Student: The target is the UPF0102 protein DCY07_01960 from Alphaproteobacteria: MSKQAPHRTTRQKRGLLSYRRGHIAEFQCRIALWLKGYRIIAARYKTHQGEIDLIATRGNTLAFIEVKARRDQLAAAEAVTEAQKARLARTGNLFLARQRGFSRFTIRFDCMIVLPWRWPIHIENAFSPPTI

The starting binder is a nanobody: QVQLVESGGSLVQPGGSLRLSCAASGRTSSIDIYGWFRQAPGKEREFVAAILTSGGSTNYADSAKGRFTLSRDNTKNTVYLQMNSLKPDDTAVYYCAALSKSQIQSLGSGGGYWGQGTQVTVSS

In silico complex, binder last:
Amino acid sequence: MSKQAPHRTTRQKRGLLSYRRGHIAEFQCRIALWLKGYRIIAARYKTHQGEIDLIATRGNTLAFIEVKARRDQLAAAEAVTEAQKARLARTGNLFLARQRGFSRFTIRFDCMIVLPWRWPIHIENAFSPPTI
Amino acid sequence: QVQLVESGGSLVQPGGSLRLSCAASGRTSSIDIYGWFRQAPGKEREFVAAILTSGGSTNYADSAKGRFTLSRDNTKNTVYLQMNSLKPDDTAVYYCAALSKSQIQSLGSGGGYWGQGTQVTVSS
């Protein structure tokens, strides 16, 4: 519904399915995470280094989550690019630098795939950050 | 602002069936999801089944798939959990839960509306 990125939507129309990627997919992922016992601590966390779709905890794990909204299974197989991984890692590090309560947490990078009329697929530990 | 009351819990033999009901009252129009959870003695509460109020999409825990069916009656603000082929491992207190859109969108853990639970005992 938001028109906050009309130029991006226009330029990337072939990648924009019939769903509004950010809001509808994020909403479904929040529900899926709640069912699994996660606590969502941030959504659409934006910094000058990038944006993280969802940040959630369960037990001693803190997950930085990329949400991918796709029209079908074939589109869902597309990998997270190396550039996307790097941005997520840099943004996650900035979050950890700004939020002092997570030093004891295991850090995980997850992907959640949202398809029409299906519950999100949650891929835990979907990638490792570049260079530890 | 939303109250949930479970009913239908009972003692049943293995292989039997039960239907649990969750009656919702109050500001139920704000509810986006209903779910069933259960807690066995000495164990943590676990997810069983959930249904979205928009579109009716359902999700089941692996332990429930194929045996349990969740349905909803919008006119009575009631969700049902039909449990078939019951096993002793299904013995637990079953809780109904619900989330509003604002609770889903807020930051932080927990929340939601929860019933008091109904006891299901499967014993030979």
């Amino acid at each position: 519904m938001s028109k906050q990125a009309p130029h991006r939507t226009t330029r990337q129309k072939r990648g924009l399915l019939s769903y509004r990627r950010g809001h509808i997919a994020e909403f479904q992922c929040r529900i899926a995470l709640w069912l699994k016992g996660y606590r969502i601590i941030a959504a659409r966390y934006k910094t000058h280094q990038g944006e993280i779709d969802l940040i959630a905890t369960r037990g001693n794990t803190l997950a930085f989550i990329e949400v991918k909204a796709r029209r079908d299974q074939l589109a869902a197989a597309e990998a997270v690019t190396e550039a996307q991984k790097a941005r997520l890692a840099r943004t996650g590090n900035l979050f950890l630098a700004r939020q002092r309560g997570f030093s004891r947490f295991t850090i995980r990078f997850d992907c959640m795939i949202v398809l029409p009329w299906r519950w999100p697929i949650h891929i835990e530990n979907a990638f490792s950050p570049p260079t530890i | 602002q939303v109250q949930l009351v479970e009913s239908g819990g009972s003692l049943v033999q293995p292989g039997g069936s039960l239907r649990l009901s969750c009656a919702a009252s109050g500001r139920t129009s704000s509810i986006d999801i209903y779910g069933w959870f259960r807690q066995a003695p000495g164990k943590e509460r676990e997810f069983v089944a959930a249904i979205l109020t928009s579109g009716g999409s359902t999700n089941y825990a692996d332990s429930a798939k194929g045996r349990f069916t969740l349905s909803r009656d919008n006119t009575k603000n009631t969700v049902y959990l039909q449990m078939n082929s019951l096993k002793p491992d299904d013995t637990a207190v079953y809780y109904c839960a619900a989330l509003s859109k604002s609770q889903i969108q807020s930051l932080g853990s927990g929340g939601g509306y929860w019933g008091q639970g109904t006891q299901v005992t499967v014993s030979s």

Where do they meet?

Tutor: The target offers a largely hydrophobic helical face (F27, Q28, R30, I31, W34, L35), a strand from R39 to A43, and a loop bearing W117, R118 and W119. The nanobody's CDR1 and framework meet the helix, CDR2 meets the loop, and CDR3 spans helix and strand. Numbering is sequential along each chain, not by antibody convention. The structures are computed, so read every effect on binding as a prediction, not a measurement.

Student: What does A50→Y/S57→I/S106→V do, across CDR2 and CDR3?

Tutor: Predicted affinity falls, so the starting design remains the parent, the one we build on. There, A50 rests against target L35, S57 hydrogen-bonds to target W119, and S106 grazes target R30. The candidate cannot be placed reliably; tyrosine may crowd the space alanine fits.

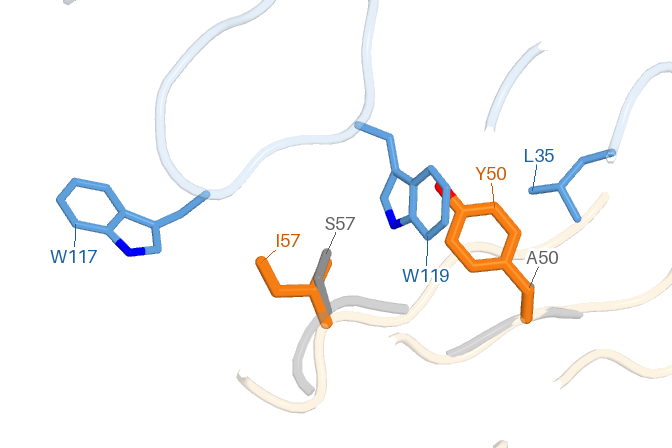
A50→Y/S57→I overlaid on the parent's pose, with old side chains gray, new ones orange, and target L35, W117 and W119 blue. Only one of the repeated predictions is pictured each time, with dashes for its possible hydrogen bonds; the text follows the consensus of the predictions, so the two can differ.

Student: And I33→A/N59→Y/G110→S, one change in each CDR?

Tutor: This candidate is less likely to bind, by the model. In the parent, I33 touches target I31 and N59 touches target W119, while G110 has no steady partner. Alanine could sacrifice hydrophobic contact, but there is no dependable pose to check.

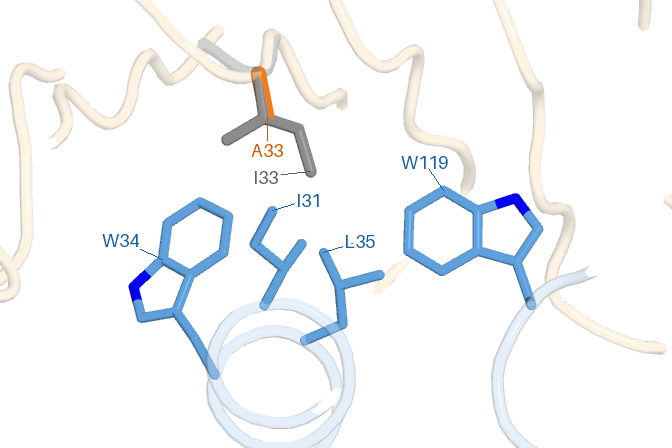
I33→A on the parent's pose, near target I31, W34, L35 and W119.

Student: What about L52→Y in CDR2 with S109→E in CDR3?

Tutor: Predicted affinity drops. L52 lies against target W119, and S109 just reaches target R39. Glutamate might seem a natural partner for that arginine, but no trustworthy pose emerges to support the pairing.

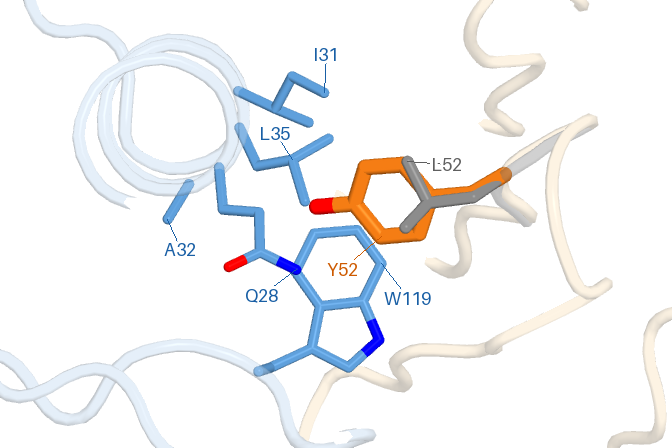
L52→Y on the parent's pose, near target Q28, I31 and W119.

Student: How does D32→Q/S109→G fare, in CDR1 and CDR3?

Tutor: Predicted affinity rises sharply, and this becomes the parent. Q32 only brushes target F27, where D32 packed, and G109 gives up serine's faint contact with target R39. These contacts don't explain the gain. Removing a charge beside an aromatic ring could help, as could glycine's backbone freedom.

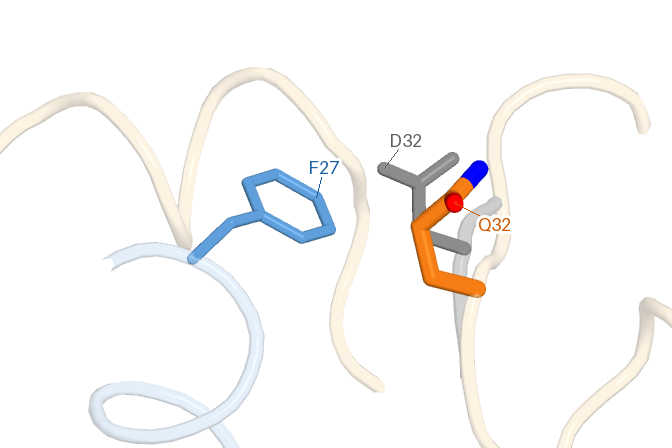
D32→Q beside target F27.

Student: What happens with A98→K/I104→L, both in CDR3?

Tutor: The model makes binding far less likely. A98 barely reaches target W34, but I104 nestles against target F27, R30 and I31, with a backbone hydrogen bond to R30. The candidate has no reliable pose. Either leucine's different branching or lysine's bulk and charge could be responsible.

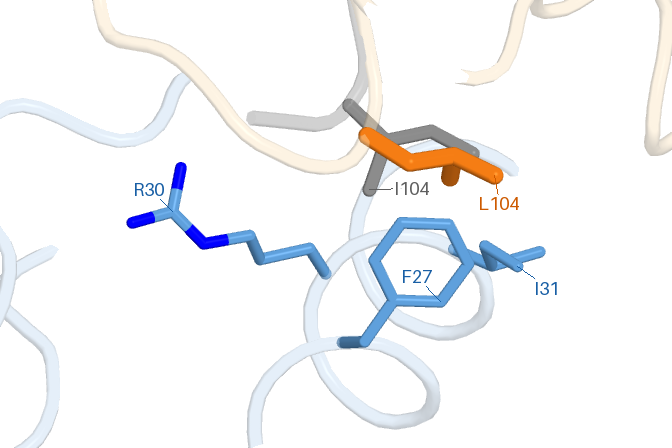
I104→L on the parent's pose, against target F27, R30 and I31.

Student: And I33→V/S57→I/L99→A, across all three CDRs?

Tutor: It is more likely to bind, by the model, and all three changes carry forward. I57 trades serine's hydrogen bond to target W119 for packing along W117, R118 and W119, plausibly suiting those broad side chains. V33 keeps target I31, W34 and L35 but leaves W119, while L52 gains I31. A99 still meets target W34, which now touches binder I104 instead of F37 and A97.

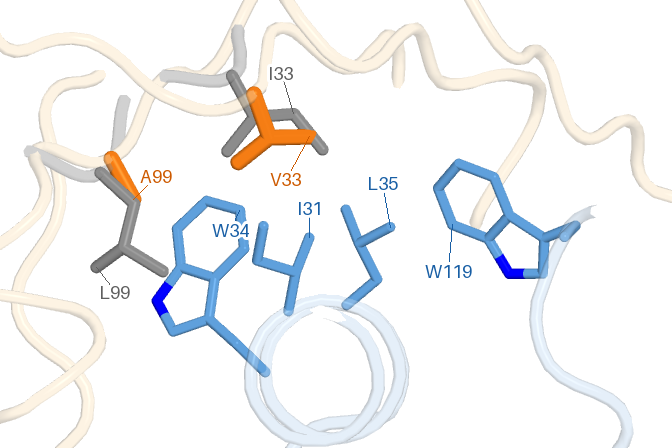
I33→V/L99→A near target I31, W34, L35 and W119.

Student: What of L52→I/L107→I, in CDR2 and CDR3?

Tutor: Predicted affinity rises, giving a new parent. I52 holds target I31 and W119 but drops Q28. Along the target strand, I107 exchanges I40 for I41 and keeps A42. Size and hydrophobicity hardly differ, so shape is the likely reason.

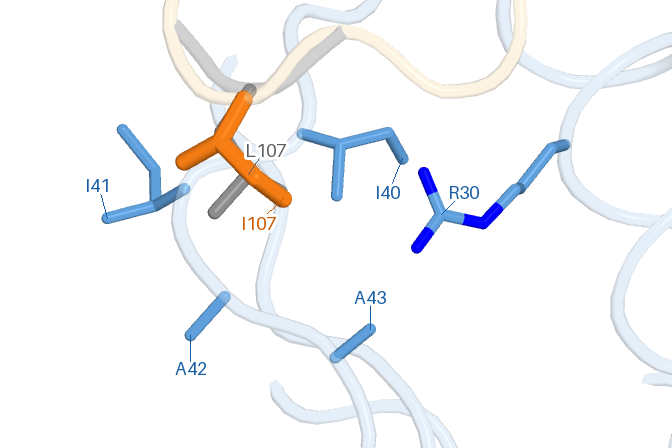
L107→I beside target I40, I41 and A42.

Student: How about G111→E/G112→N, further along CDR3?

Tutor: Predicted affinity falls steeply. G111 makes a backbone hydrogen bond to target W34, which G112 skims. The candidate's placement is uncertain, but replacing both glycines may restrict how the loop bends.

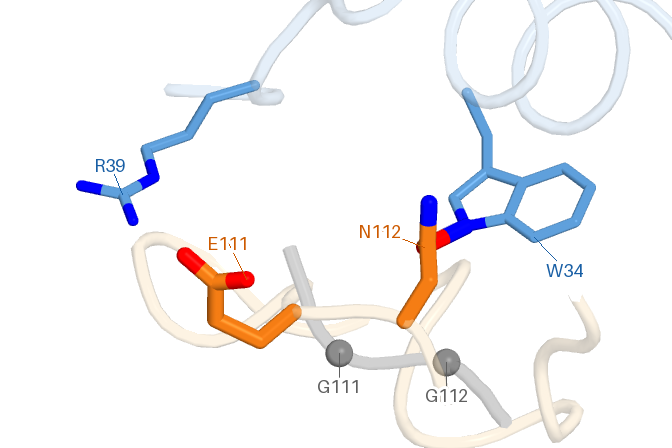
G111→E/G112→N on the parent's pose, near target W34 and R39.

Student: And G55→S in CDR2 with A99→S/I107→Q?

Tutor: Binding becomes much less likely, by the model. Q107 only grazes target I40 and I41, losing isoleucine's packing. S55 still brushes target W117, and S99 still meets target W34, which loses binder I104 but gains a backbone hydrogen bond with G110. Polar glutamine on the hydrophobic strand is a plausible culprit, though it isn't isolated.

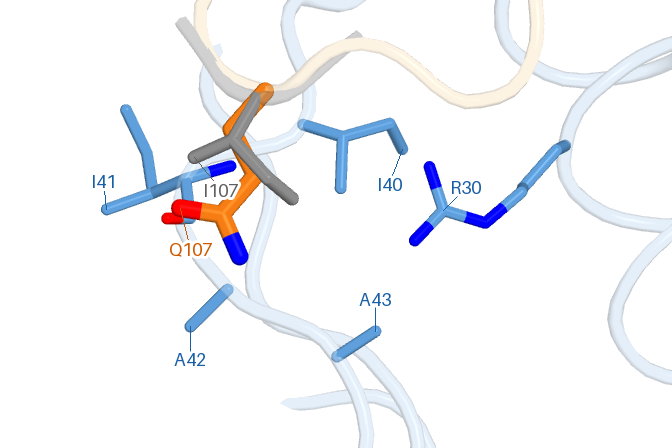
I107→Q beside target I40, I41 and A42.

Student: What does I52→L/A99→L do?

Tutor: It lowers predicted affinity. Both positions keep their partners, but binder V33, I57 and I104 lose target L35, R118 and W34, respectively. Binder A97 gains target W34, and T58 gains a backbone hydrogen bond to W119, apparently without compensating. The leucines may nudge their neighbors out of place.

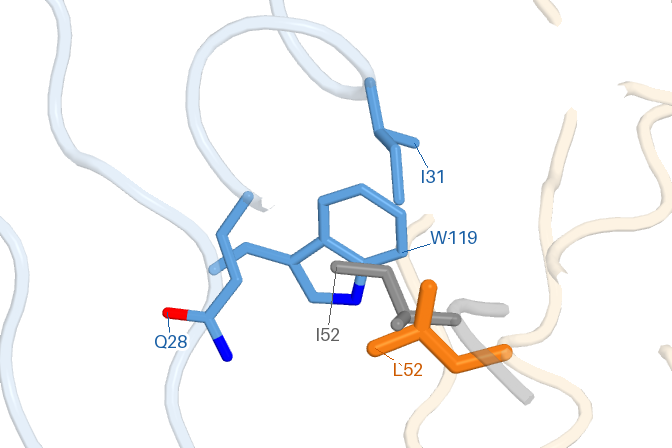
I52→L among target Q28, I31 and W119.

Student: And G55→R/I57→L, both in CDR2?

Tutor: Predicted affinity holds about level, and the parent stays. R55 lies against target W117, which glycine hardly reached, while L57 keeps target W117 and R118 but loses W119. The gain and loss may cancel.

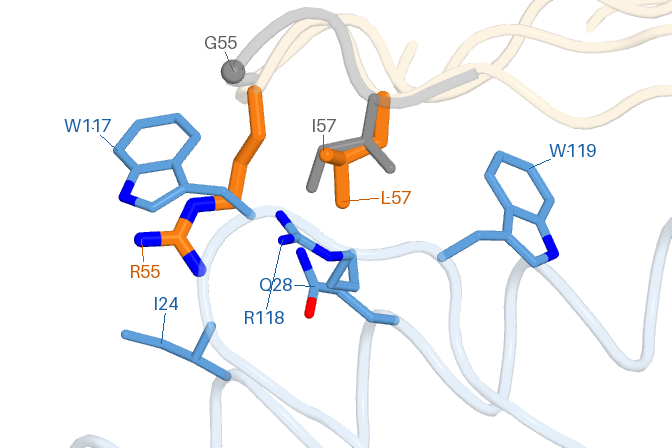
G55→R/I57→L near target W117, R118 and W119.

Student: How does I52→L/I57→S/I107→L compare?

Tutor: By the model, it is less likely to bind. L52 keeps the same partners, and L107 shifts from target I41 to I40. S57 and the T58 backbone hydrogen-bond to target W119, but isoleucine's packing across that loop disappears, hinting that nonpolar coverage is worth more here.

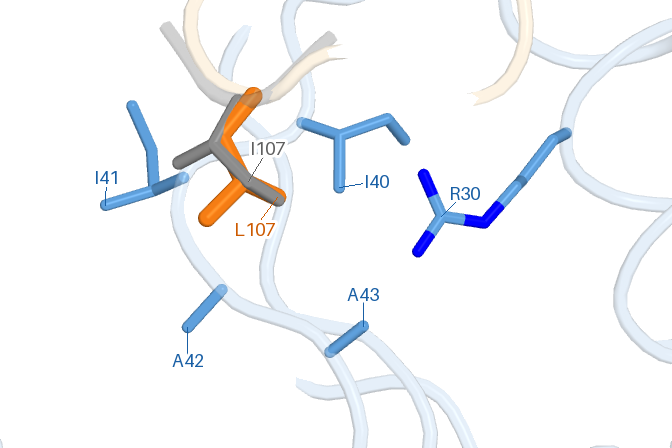
I107→L beside target I40, I41 and A42.

Student: What about I104→D/I107→Y?

Tutor: Predicted affinity plunges. The parent's I104 covers target F27, R30, I31 and W34, and I107 covers I41 and A42. No convincing pose remains. Aspartate probably suits that mostly nonpolar patch poorly despite R30, and tyrosine may be too large for the strand.

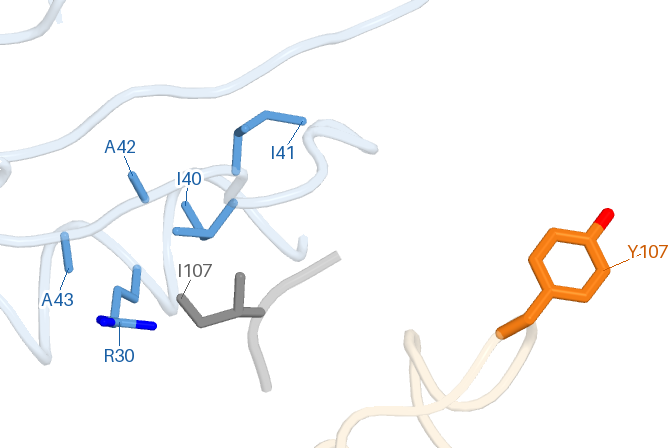
I107→Y on the parent's pose, beside target I40, I41 and A42.

Student: And G55→S/N59→L/G111→Q?

Tutor: This candidate is far less likely to bind, by the model. S55 drifts off target W117, and Q111 loses the backbone hydrogen bond to target W34. L59 still meets target W119, but binder V33, A50 and I57 lose L35, W119 and R118, respectively, suggesting a widespread loosening.

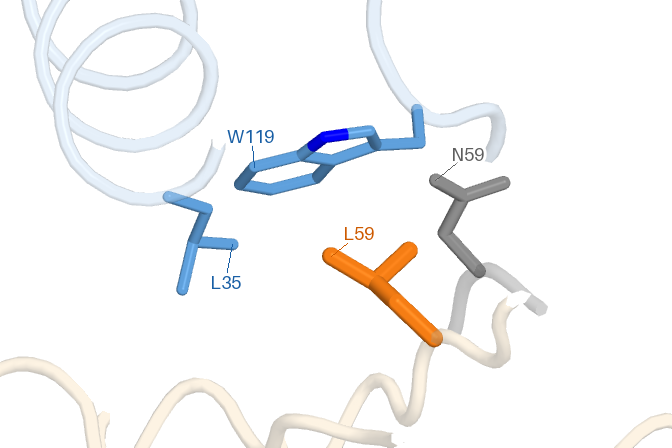
N59→L near target L35 and W119.

Student: What follows from N59→V with A97→I/G110→K in CDR3?

Tutor: A large fall in predicted affinity. V59 keeps target W119 and I97 gains packing on W34, while K110 loses glycine's light touch on W34 and R39. Binder A50 and I57 again lose target W119 and R118, so CDR2 may sit less snugly.

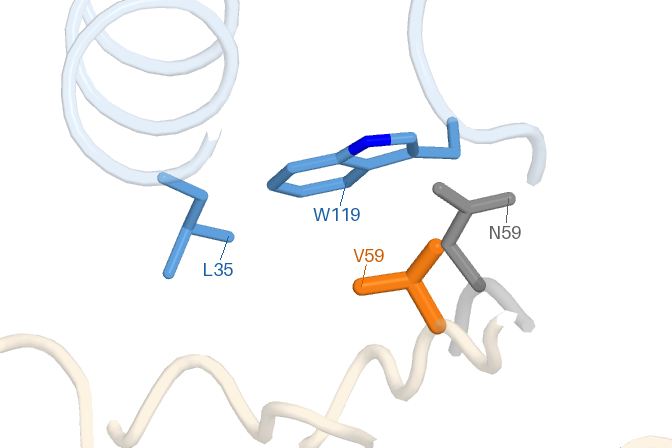
N59→V near target L35 and W119.

Student: And I107→L/G111→K?

Tutor: The model finds it about as likely to bind, so the parent stands. L107 swaps target I41 for I40. K111 loses the backbone hydrogen bond to target W34, but binder G110 picks one up, which may make the change tolerable.

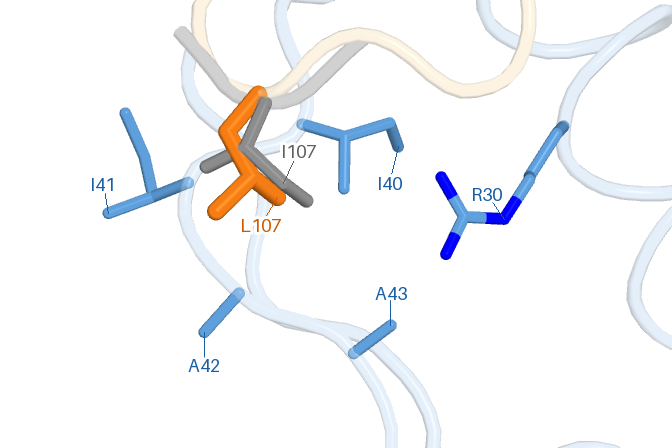
I107→L near target R30 and I40 through A43.

Student: How does N59→I/A97→S fare?

Tutor: Predicted affinity declines. I59 still touches target W119, and S97, like alanine, only skims W34. Yet binder V33, A50 and I57 lose target L35, W119 and W117, respectively. Asparagine at 59 may help position its neighbors, though it is never changed alone.

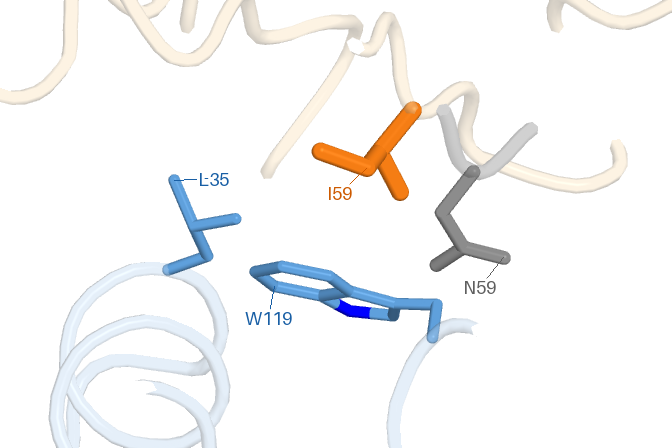
N59→I near target L35 and W119.

Student: And I52→K/G55→P with Q105→E in CDR3?

Tutor: Binding is less likely, by the model. K52 keeps target W119 but trades I31 packing for a hydrogen bond to Q28. P55 meets target W117, and E105 retains glutamine's contacts with target F27 and R30. Binder I57 and T58 gain backbone hydrogen bonds to target W119, while V33 loses L35 and I57 loses R118. The added bonds seem not to repay the lost packing.

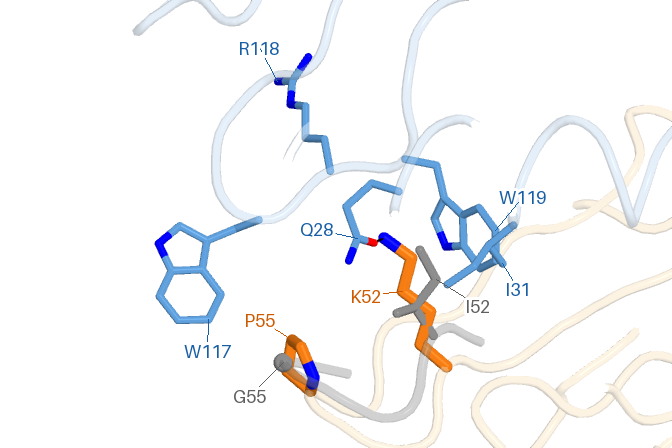
I52→K/G55→P near target Q28, I31, W117 and W119.

Student: Which design is best overall?

Tutor: The one carrying D32→Q/I33→V/L52→I/S57→I/L99→A/L107→I/S109→G, with predicted affinity far above the start: QVQLVESGGSLVQPGGSLRLSCAASGRTSSIQVYGWFRQAPGKEREFVAAIITSGGITNYADSAKGRFTLSRDNTKNTVYLQMNSLKPDDTAVYYCAAASKSQIQSIGGGGGYWGQGTQVTVSS

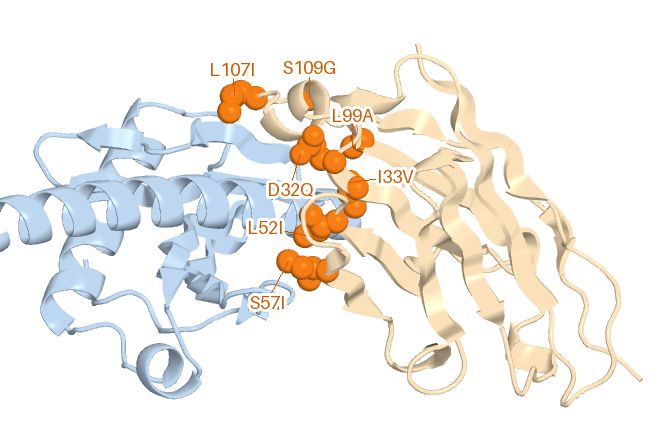
The final complex, with the target pale blue, the binder pale orange, and side chains that differ from the start as orange spheres.

Student: So what does this target want from a binder?

Tutor: The predictions favor compact, closely fitting nonpolar side chains. On the target helix, binder I104 spans F27, R30, I31 and W34, helped by V33 and a small A99, while binder F37, F47 and A50 surround target L35. Binder I52, I57 and N59 gather around target W119. Against the target strand, position 107 favors isoleucine, with leucine apparently tolerable. Backbone hydrogen bonds tie binder I104 and Q105 to target R30, G108 to I40, and G111 to W34.

They also favor keeping binder Q32 and G109 together, along with asparagine at 59. They disfavor tyrosine at 50, 52 or 107, polar replacements at 52, 57, 104 or 107, and losing both glycines at 111 and 112. Because the changes come in groups, each single-position preference remains an inference.